Q: The target is an ABM domain-containing protein from Catenulispora: MSILSHARFTASEGQTESFERIIAELAARAIAEPGTLMYRFFRGTPGTYAVIEQYADAEAAQAHQAANADLLAQIDGCTKEVSITLHGPVGPEIREWAQQAPNVTLFEEPI

The starting nanobody, numbered sequentially, is: EVQLVESGGGLVQAGGSLRLSCVASGITFSNGFEAWYRQPPGNERDWVATIFYSTLKYADSVKGRFTVSRDNAKNTLYLQMNSLEPEDTATYYCWDHSHRIWGQGTLVTVSS

A model of the two together, with the target as the first chain:
């Protein structure tokens, strides 16, 4: 059962070029990952961005994070604000993270 | 309240080693996503190393010289820095991704 993620970012002032360079590399890596079914960035108003992500299951979502931990950390370094909405059966490890993270909203049960 | 406190910085000669520590309170690091950054004088904060569960990632400039690790029993993140170079001079910061918090930093100065 798929995991769906929507993240919204505000890049740090003066760092949009760095942010966009990093997300371009991240998107290129993500589309090559077997368990990553969709990974697409969008630009909003200046300095704002969104990503829509789909993973085959919770294991695939964690594999994406592990494989790209370097780029995800670099994004953290040039991001002022981020909010994340997660959907689907994320499993106990992702659930525990989401419950502790102030910027994450979790919807596990499909209808 | 949640805090990250770095320690272990100082003055060291080129070729030397230091081990930095980051102790967390109010959260647990176990199976978490933590990173080290550094800010050279007059520059922006640069990523150094990341630990995600058992996965380790390093910036190219520190590969083979630096090692990140986590001791869950002590709730402590470490950065072992070997073969230090003057270019490693910076304030080093601990970052916890889950809670999106920084430590206050520890200064490392590498003299030639």
């Amino acid at each position: 059962m798929s995991i769906l993620s929507h993240a919204r970012f505000t890049a740090s002032e003066g760092q949009t070029e760095s942010f966009e360079r990093i997300i371009a590399e991240l998107a290129a890596r993500a589309i090559a990952e077997p368990g990553t079914l969709m990974y697409r960035f969008f630009r909003g108003t200046p300095g704002t961005y969104a990503v829509i992500e789909q993973y085959a299951d919770a294991e695939a979502a964690q594999a994406h994070q592990a494989a790209n931990a370097d780029l995800l950390a670099q994004i953290d370094g040039c991001t002022k604000e981020v909010s994340i909405t997660l959907h689907g059966p994320v499993g106990p490890e992702i659930r525990e993270w989401a419950q502790q993270a102030p910027n994450v909203t979790l919807f596990e049960e499909p209808i | 309240e949640v805090q990250l406190v770095e320690s272990g910085g100082g003055l060291v000669q080129a070729g030397g080693s230091l081990r930095l520590s980051c102790v967390a309170s109010g959260i647990t690091f176990s199976n978490g996503f933590e990173a080290w950054y550094r800010q050279p004088p007059g520059n922006e904060r640069d990523w150094v190393a990341t630990i995600f569960y058992s996965t380790l990632k390093y910036a190219d400039s520190v590969k083979g010289r630096f090692t990140v690790s986590r001791d869950n029993a002590k709730n402590t993140l470490y950065l072992q820095m070997n073969s230090l170079e003057p270019e490693d001079t910076a304030t080093y910061y601990c970052w916890d991704h889950s809670h999106r918090i920084w430590g206050q930093g520890t200064l490392v100065t590498v003299s030639s």

A: All structures and effects on binding described here come from computation, not experiment.

Q: The binder's Arg100, in CDR3, forms a salt bridge with target Asp76 and rests against Val82 and Asn103. True or false: Arg100Leu weakens predicted binding.

A: True, greatly. Leucine still reaches target Val82 and Asn103 but has no charge to pair with Asp76, which likely explains the loss.

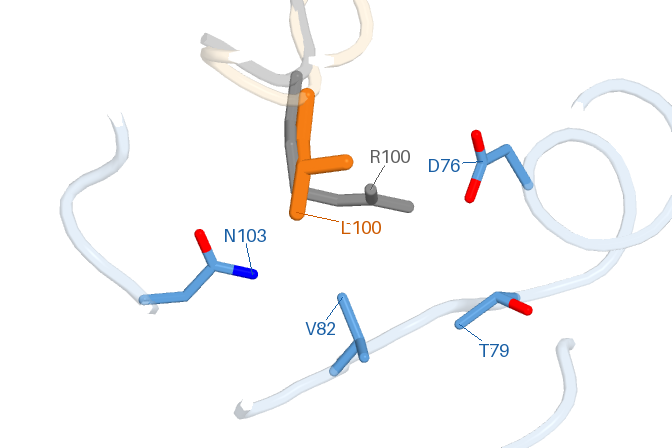
Arg100Leu near target Asp76, Val82 and Asn103, with the old side chain gray, the new one orange and target residues blue. Here and below, any dashes link polar atoms that lie close in one sampled model; the text goes by what most predictions agree on, which may be fewer bonds.

Q: Binder Gly32, in CDR1, has no steady target contact. How does Gly32Phe change affinity?

A: The prediction is that it rises. The ring lies against target Gln65 and Trp97, probably covering surface that glycine leaves bare. This mutant becomes the running best.

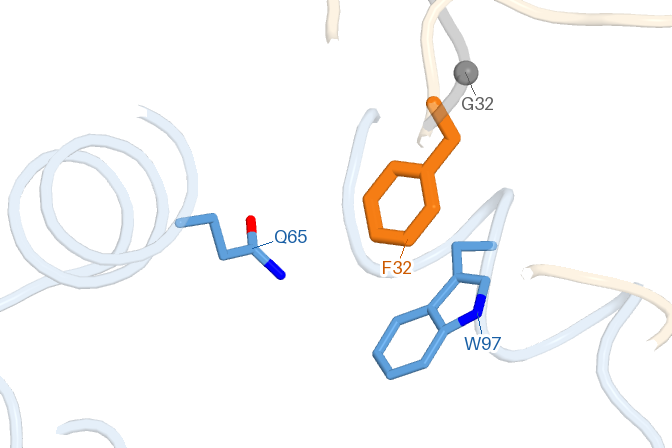
Gly32Phe with target Gln65 and Trp97.

Q: Binder Glu34, in CDR1, makes no lasting contact, while His99, in CDR3, leans on target Gln100. Is the binder improved by Glu34Gln with His99Arg?

A: It appears so, in the model. Gln34 also lacks steady contact and Arg99 still meets target Gln100, so the contacts explain little and neither mutation can be credited alone. Both join Phe32 in the running best.

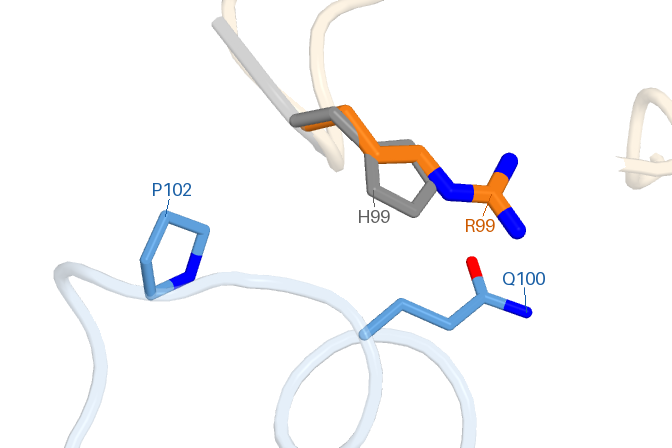
His99Arg with target Gln100 and Pro102.

Q: Binder Thr55, in CDR2, sits against target Ala66. True or false: Thr55Arg makes a weaker binder.

A: True, a far weaker one by prediction. Arginine still touches target Ala66, but binder Lys57 leaves target Ala69, pairs with Asp70 and nears the like-charged Arg29. The longer side chain may unsettle its neighbors.

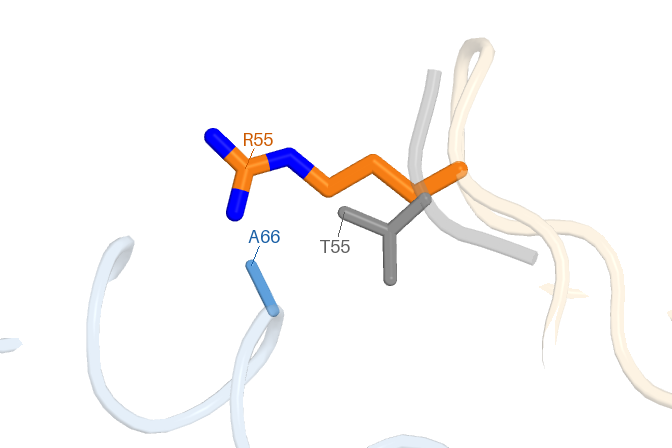
Thr55Arg with target Ala66.

Q: Binder Lys57, in CDR2, hydrogen-bonds to the backbone of target Ala67 and lies along Ala69 and Asp70. What does Lys57Ile do to affinity?

A: Computed affinity falls sharply. Isoleucine keeps the contacts with target Ala69 and Asp70, but its side chain cannot hydrogen-bond. Losing that bond, and a positive charge near Asp70, probably hurts.

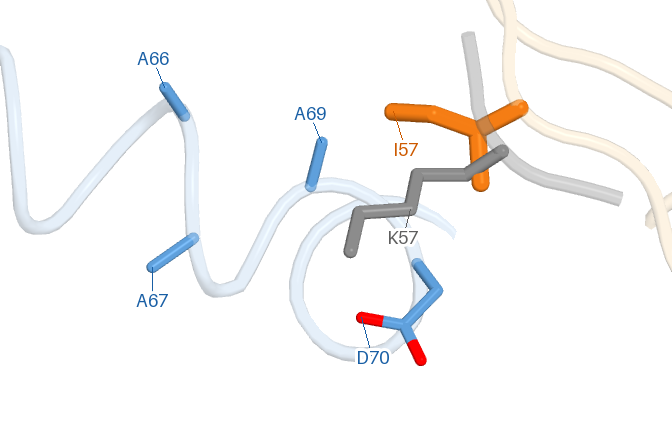
Lys57Ile with target Ala67, Ala69 and Asp70.

Q: In the binder's CDR1, Ser30 grazes target Gln100, and Phe32 covers target Gln65 and Trp97. Do Ser30Glu and Phe32Tyr together improve it?

A: Apparently not; modelled binding is much worse. Glu30 has no steady contact. Tyr32 keeps target Trp97 and hydrogen-bonds to Glu96 and Gln100, but leaves Gln65. The hydroxyl may draw the ring out of place, or the added negative charge may be responsible.

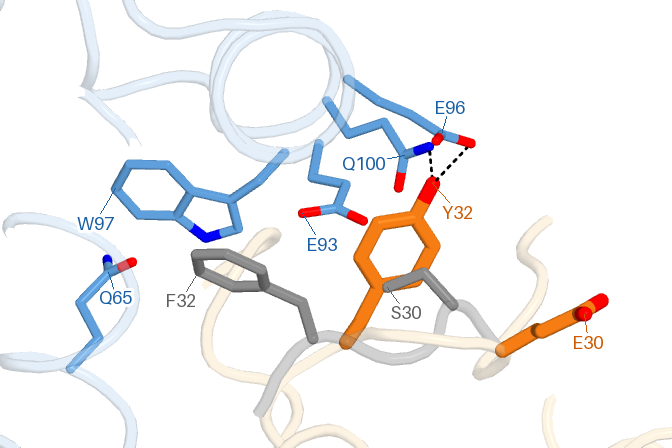
Ser30Glu and Phe32Tyr with target Gln65, Glu96, Trp97 and Gln100.

Q: Binder Arg99 rests on target Gln100. True or false: Arg99Leu weakens binding.

A: True, and the predicted loss is large. Leucine only brushes target Gln100, so a purely hydrophobic side chain may suit this polar spot poorly.

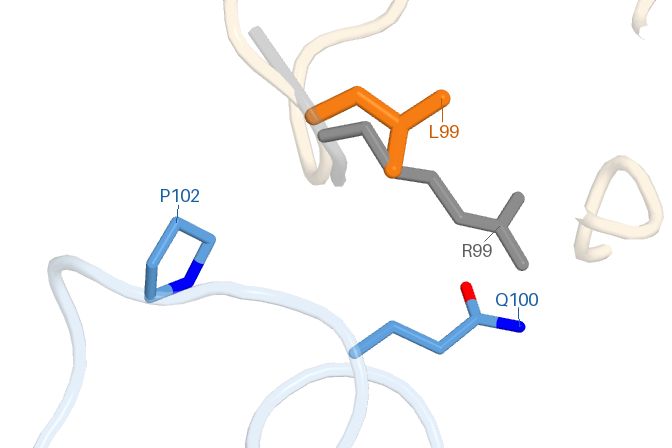
Arg99Leu with target Gln100 and Pro102.

Q: Binder His97, in CDR3, hydrogen-bonds to target Asp76 and touches target Trp97. How does His97Phe change affinity?

A: It is expected to drop steeply. The binder shifts, and phenylalanine meets target Gln65 and Trp97. Lacking ring nitrogens, it cannot bond to Asp76, a likely cause.

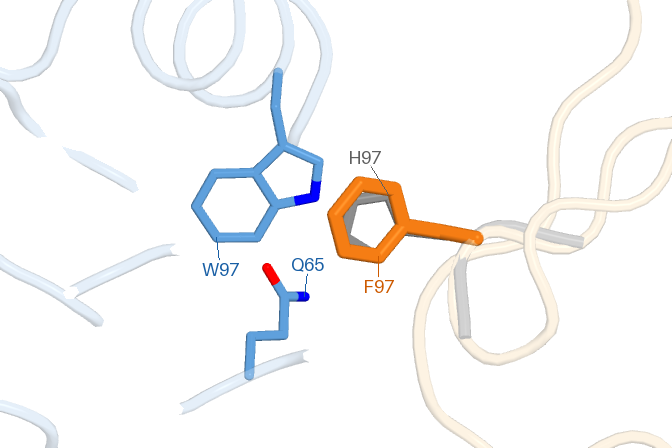
His97Phe with target Gln65 and Trp97, the old binder laid onto the new pose.

Q: Binder Phe32 lies against target Gln65 and Trp97. Is Phe32Asn an improvement?

A: It appears not; predicted binding worsens greatly, and the binder has no reliable placement. A small polar amide is presumably a poor substitute for a ring beside tryptophan.

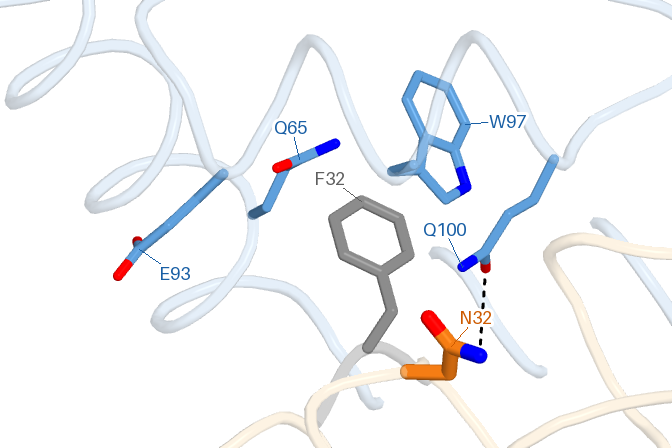
Phe32Asn with target Gln65 and Trp97.

Q: Binder His97 links target Asp76 and Trp97. True or false: His97Lys weakens binding.

A: True, severely, according to the model. The binder adopts a different pose, with lysine touching target Trp97 but not bonding to Asp76. Since phenylalanine also loses that bond, histidine's combination of shape and polarity seems to matter.

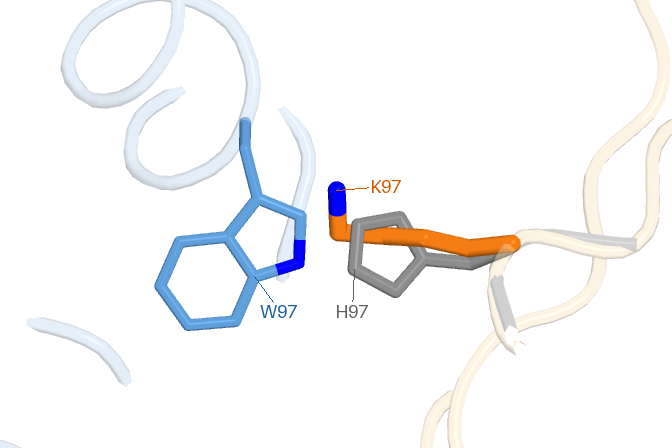
His97Lys with target Trp97, the old binder laid onto the new pose.

Q: Binder Arg100 pairs with target Asp76 and touches Val82. How does Arg100Gln affect affinity?

A: Predicted affinity plunges, and no dependable pose emerges. Glutamine is polar but, like leucine, uncharged, which again points to the salt bridge.

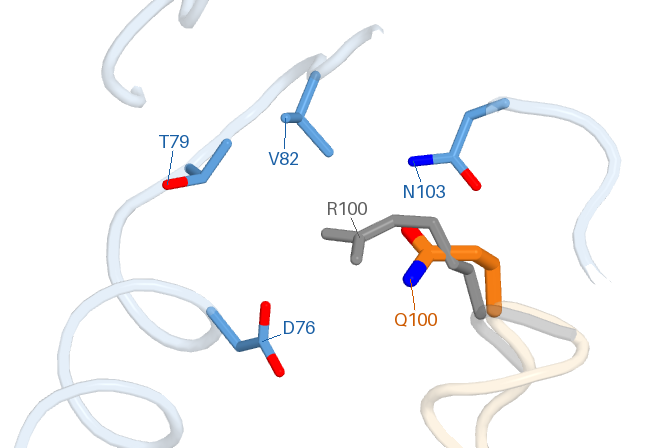
Arg100Gln laid onto the earlier pose, with target Asp76 and Val82.

Q: Binder Phe32 contacts target Gln65 and Trp97. Does Phe32Leu make a better binder?

A: Seemingly not; computed binding is far weaker. Leucine keeps target Trp97 but misses Gln65, and binder His97 loses its own contact with that tryptophan. The position seems to need a broad, flat ring as well as hydrophobicity.

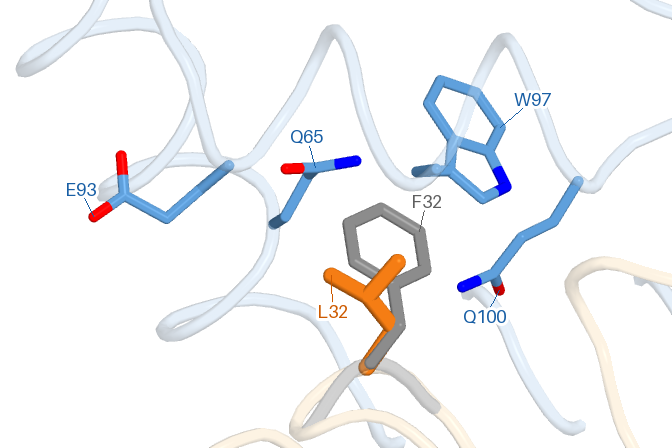
Phe32Leu with target Gln65 and Trp97.

Q: Binder Thr55 touches target Ala66. True or false: Thr55Tyr weakens binding.

A: True, by a wide predicted margin. Tyrosine still touches target Ala66, and the contacts offer no explanation. Taken with arginine, it suggests that bulk is unwelcome here.

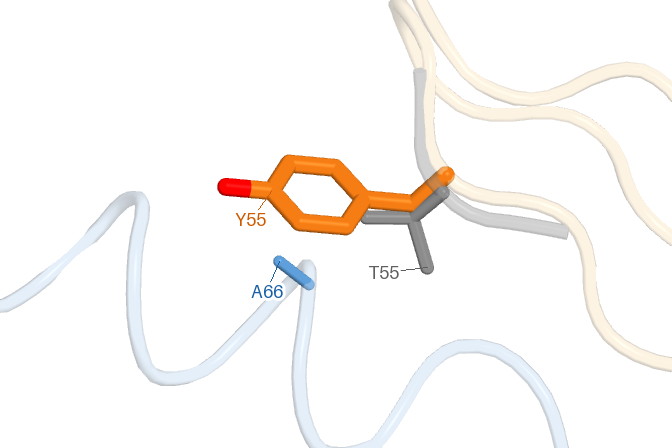
Thr55Tyr with target Ala66.

Q: Binder Ser98, in CDR3, lightly brushes target Trp97, Gln100, Ala101 and Pro102. How does Ser98His change affinity?

A: The model has it falling. Histidine settles on target Trp97, but binder Phe32 and Phe33 lose target Gln65, and binder Tyr53 loses target Glu93. The ring may be large enough to nudge those loops away.

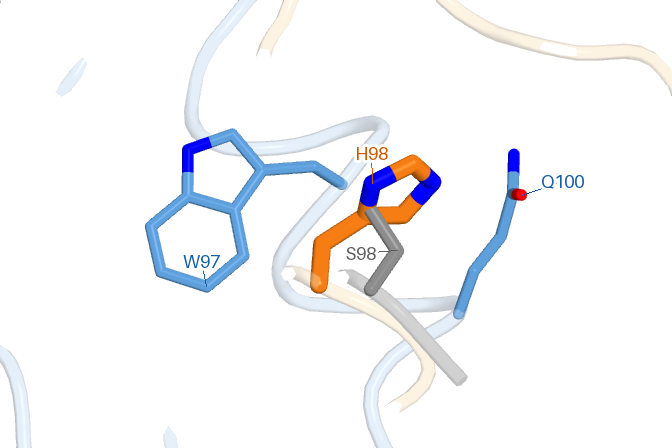
Ser98His with target Trp97 and Gln100.

Q: Binder Tyr53, in CDR2, rests on target Glu93, and binder Arg99 on target Gln100. Is the binder improved by Tyr53Arg with Arg99Ser?

A: It appears not; predicted binding barely moves, and the running best stands. Arg53 hydrogen-bonds to target Gln62, while Ser99 has no steady contact. A gain may offset a loss, or both mutations may be harmless.

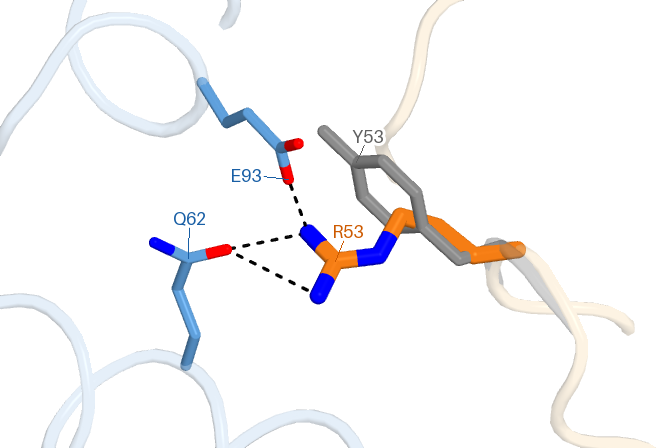
Tyr53Arg with target Gln62 and Glu93.

Q: Binder Thr55 meets target Ala66, and binder Arg100 meets target Asp76 and Val82. True or false: Thr55Ile with Arg100Lys weakens binding.

A: True; the prediction is far worse and the pose uncertain. Lysine keeps the charge but lacks arginine's forked hydrogen-bonding tip, and isoleucine is bulkier than threonine. Either could be responsible.

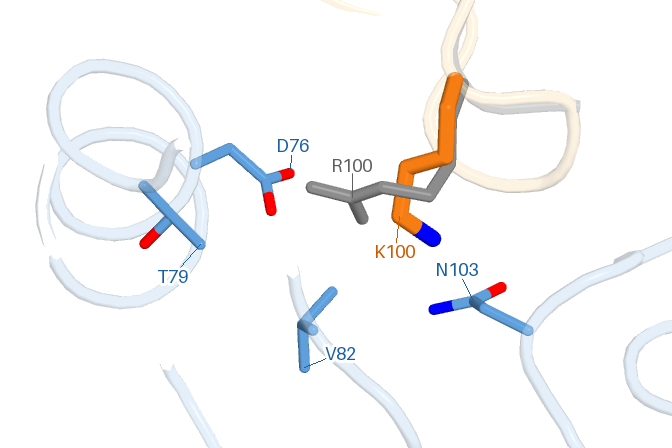
Arg100Lys laid onto the earlier pose, with target Asp76 and Val82.

Q: Binder Phe52, in CDR2, lies over target Gln65 and Ala66. How does Phe52Asp change affinity?

A: It is predicted to decline. Aspartate hydrogen-bonds to target Gln65, but that probably fails to repay the loss of a ring covering the helix.

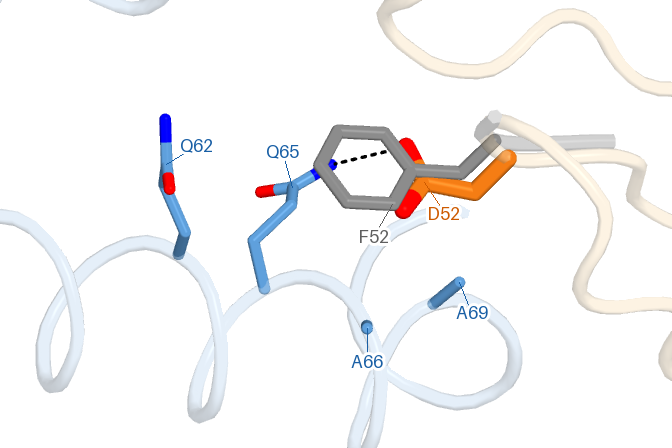
Phe52Asp with target Gln65 and Ala66.

Q: Binder Phe33, in CDR1, contacts target Gln65 and Ala69. Is Phe33Leu an improvement?

A: Apparently not; modelled binding is about the same, so phenylalanine stays. Leucine keeps only target Ala69, while binder Thr50 gains contact with target Ala69 and Ala73, perhaps compensating.

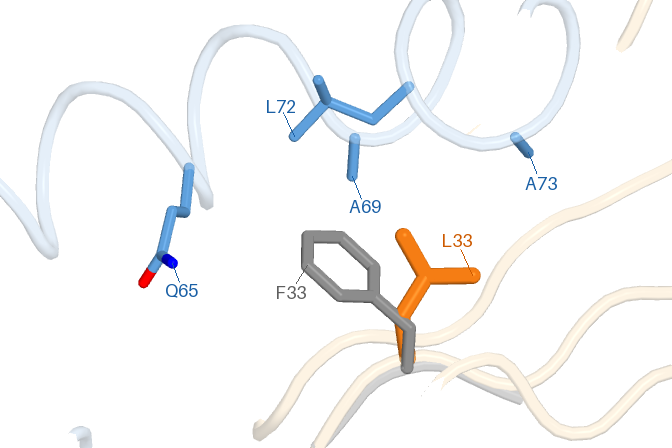
Phe33Leu with target Gln65, Ala69 and Ala73.

Q: Binder Ser98 only skims target Trp97, Gln100, Ala101 and Pro102. True or false: Ser98Thr weakens binding.

A: False; predicted binding strengthens. Threonine fits against target Trp97, Gln100 and Ala101. Its extra methyl likely fills a small gap without histidine's bulk. This mutant becomes the running best.

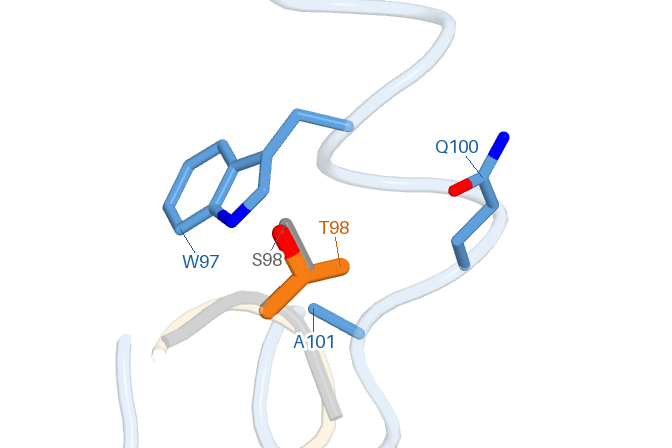
Ser98Thr with target Trp97, Gln100 and Ala101.

Q: Which design is best overall?

A: The one carrying Gly32Phe, Glu34Gln, Ser98Thr and His99Arg. It is predicted to bind far better than the start, with a confidently modelled interface.

Its sequence is: EVQLVESGGGLVQAGGSLRLSCVASGITFSNFFQAWYRQPPGNERDWVATIFYSTLKYADSVKGRFTVSRDNAKNTLYLQMNSLEPEDTATYYCWDHTRRIWGQGTLVTVSS

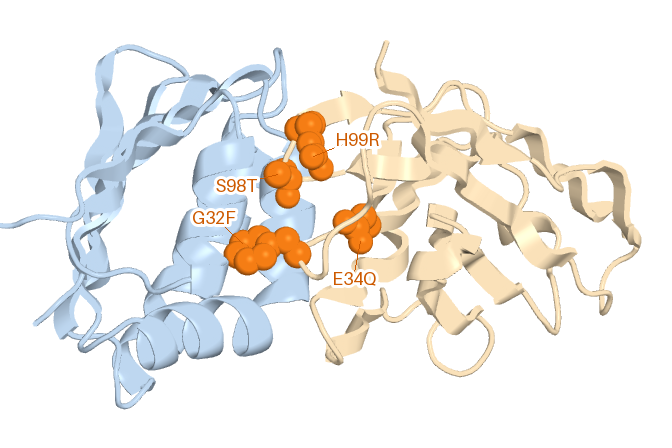
The final complex, with the target pale blue, the binder pale orange and side chains that differ from the start as orange spheres.

Q: What does this target want from a binder?

A: The predictions favor polar partners for target Asp76: a salt bridge from binder Arg100 and hydrogen bonds from His97 and Trp95. Around target Trp97, they favor phenylalanine at binder position 32 and the compact threonine at 98.

Along the target helix containing Gln65 to Asp70, they favor a ring at binder position 52, a small residue at 55 and lysine at 57, while 33 accepts phenylalanine or leucine. The binder's framework residues Tyr37 and Trp47 also meet the target around Ala73, though neither is varied here.

They disfavor removing the binder's charge at 100 or 57, replacing His97 with phenylalanine or lysine, shrinking Phe32, adding much bulk at 55 or 98, and placing leucine at 99. Nor is a new hydrogen bond necessarily a predicted gain when it costs a well-seated ring.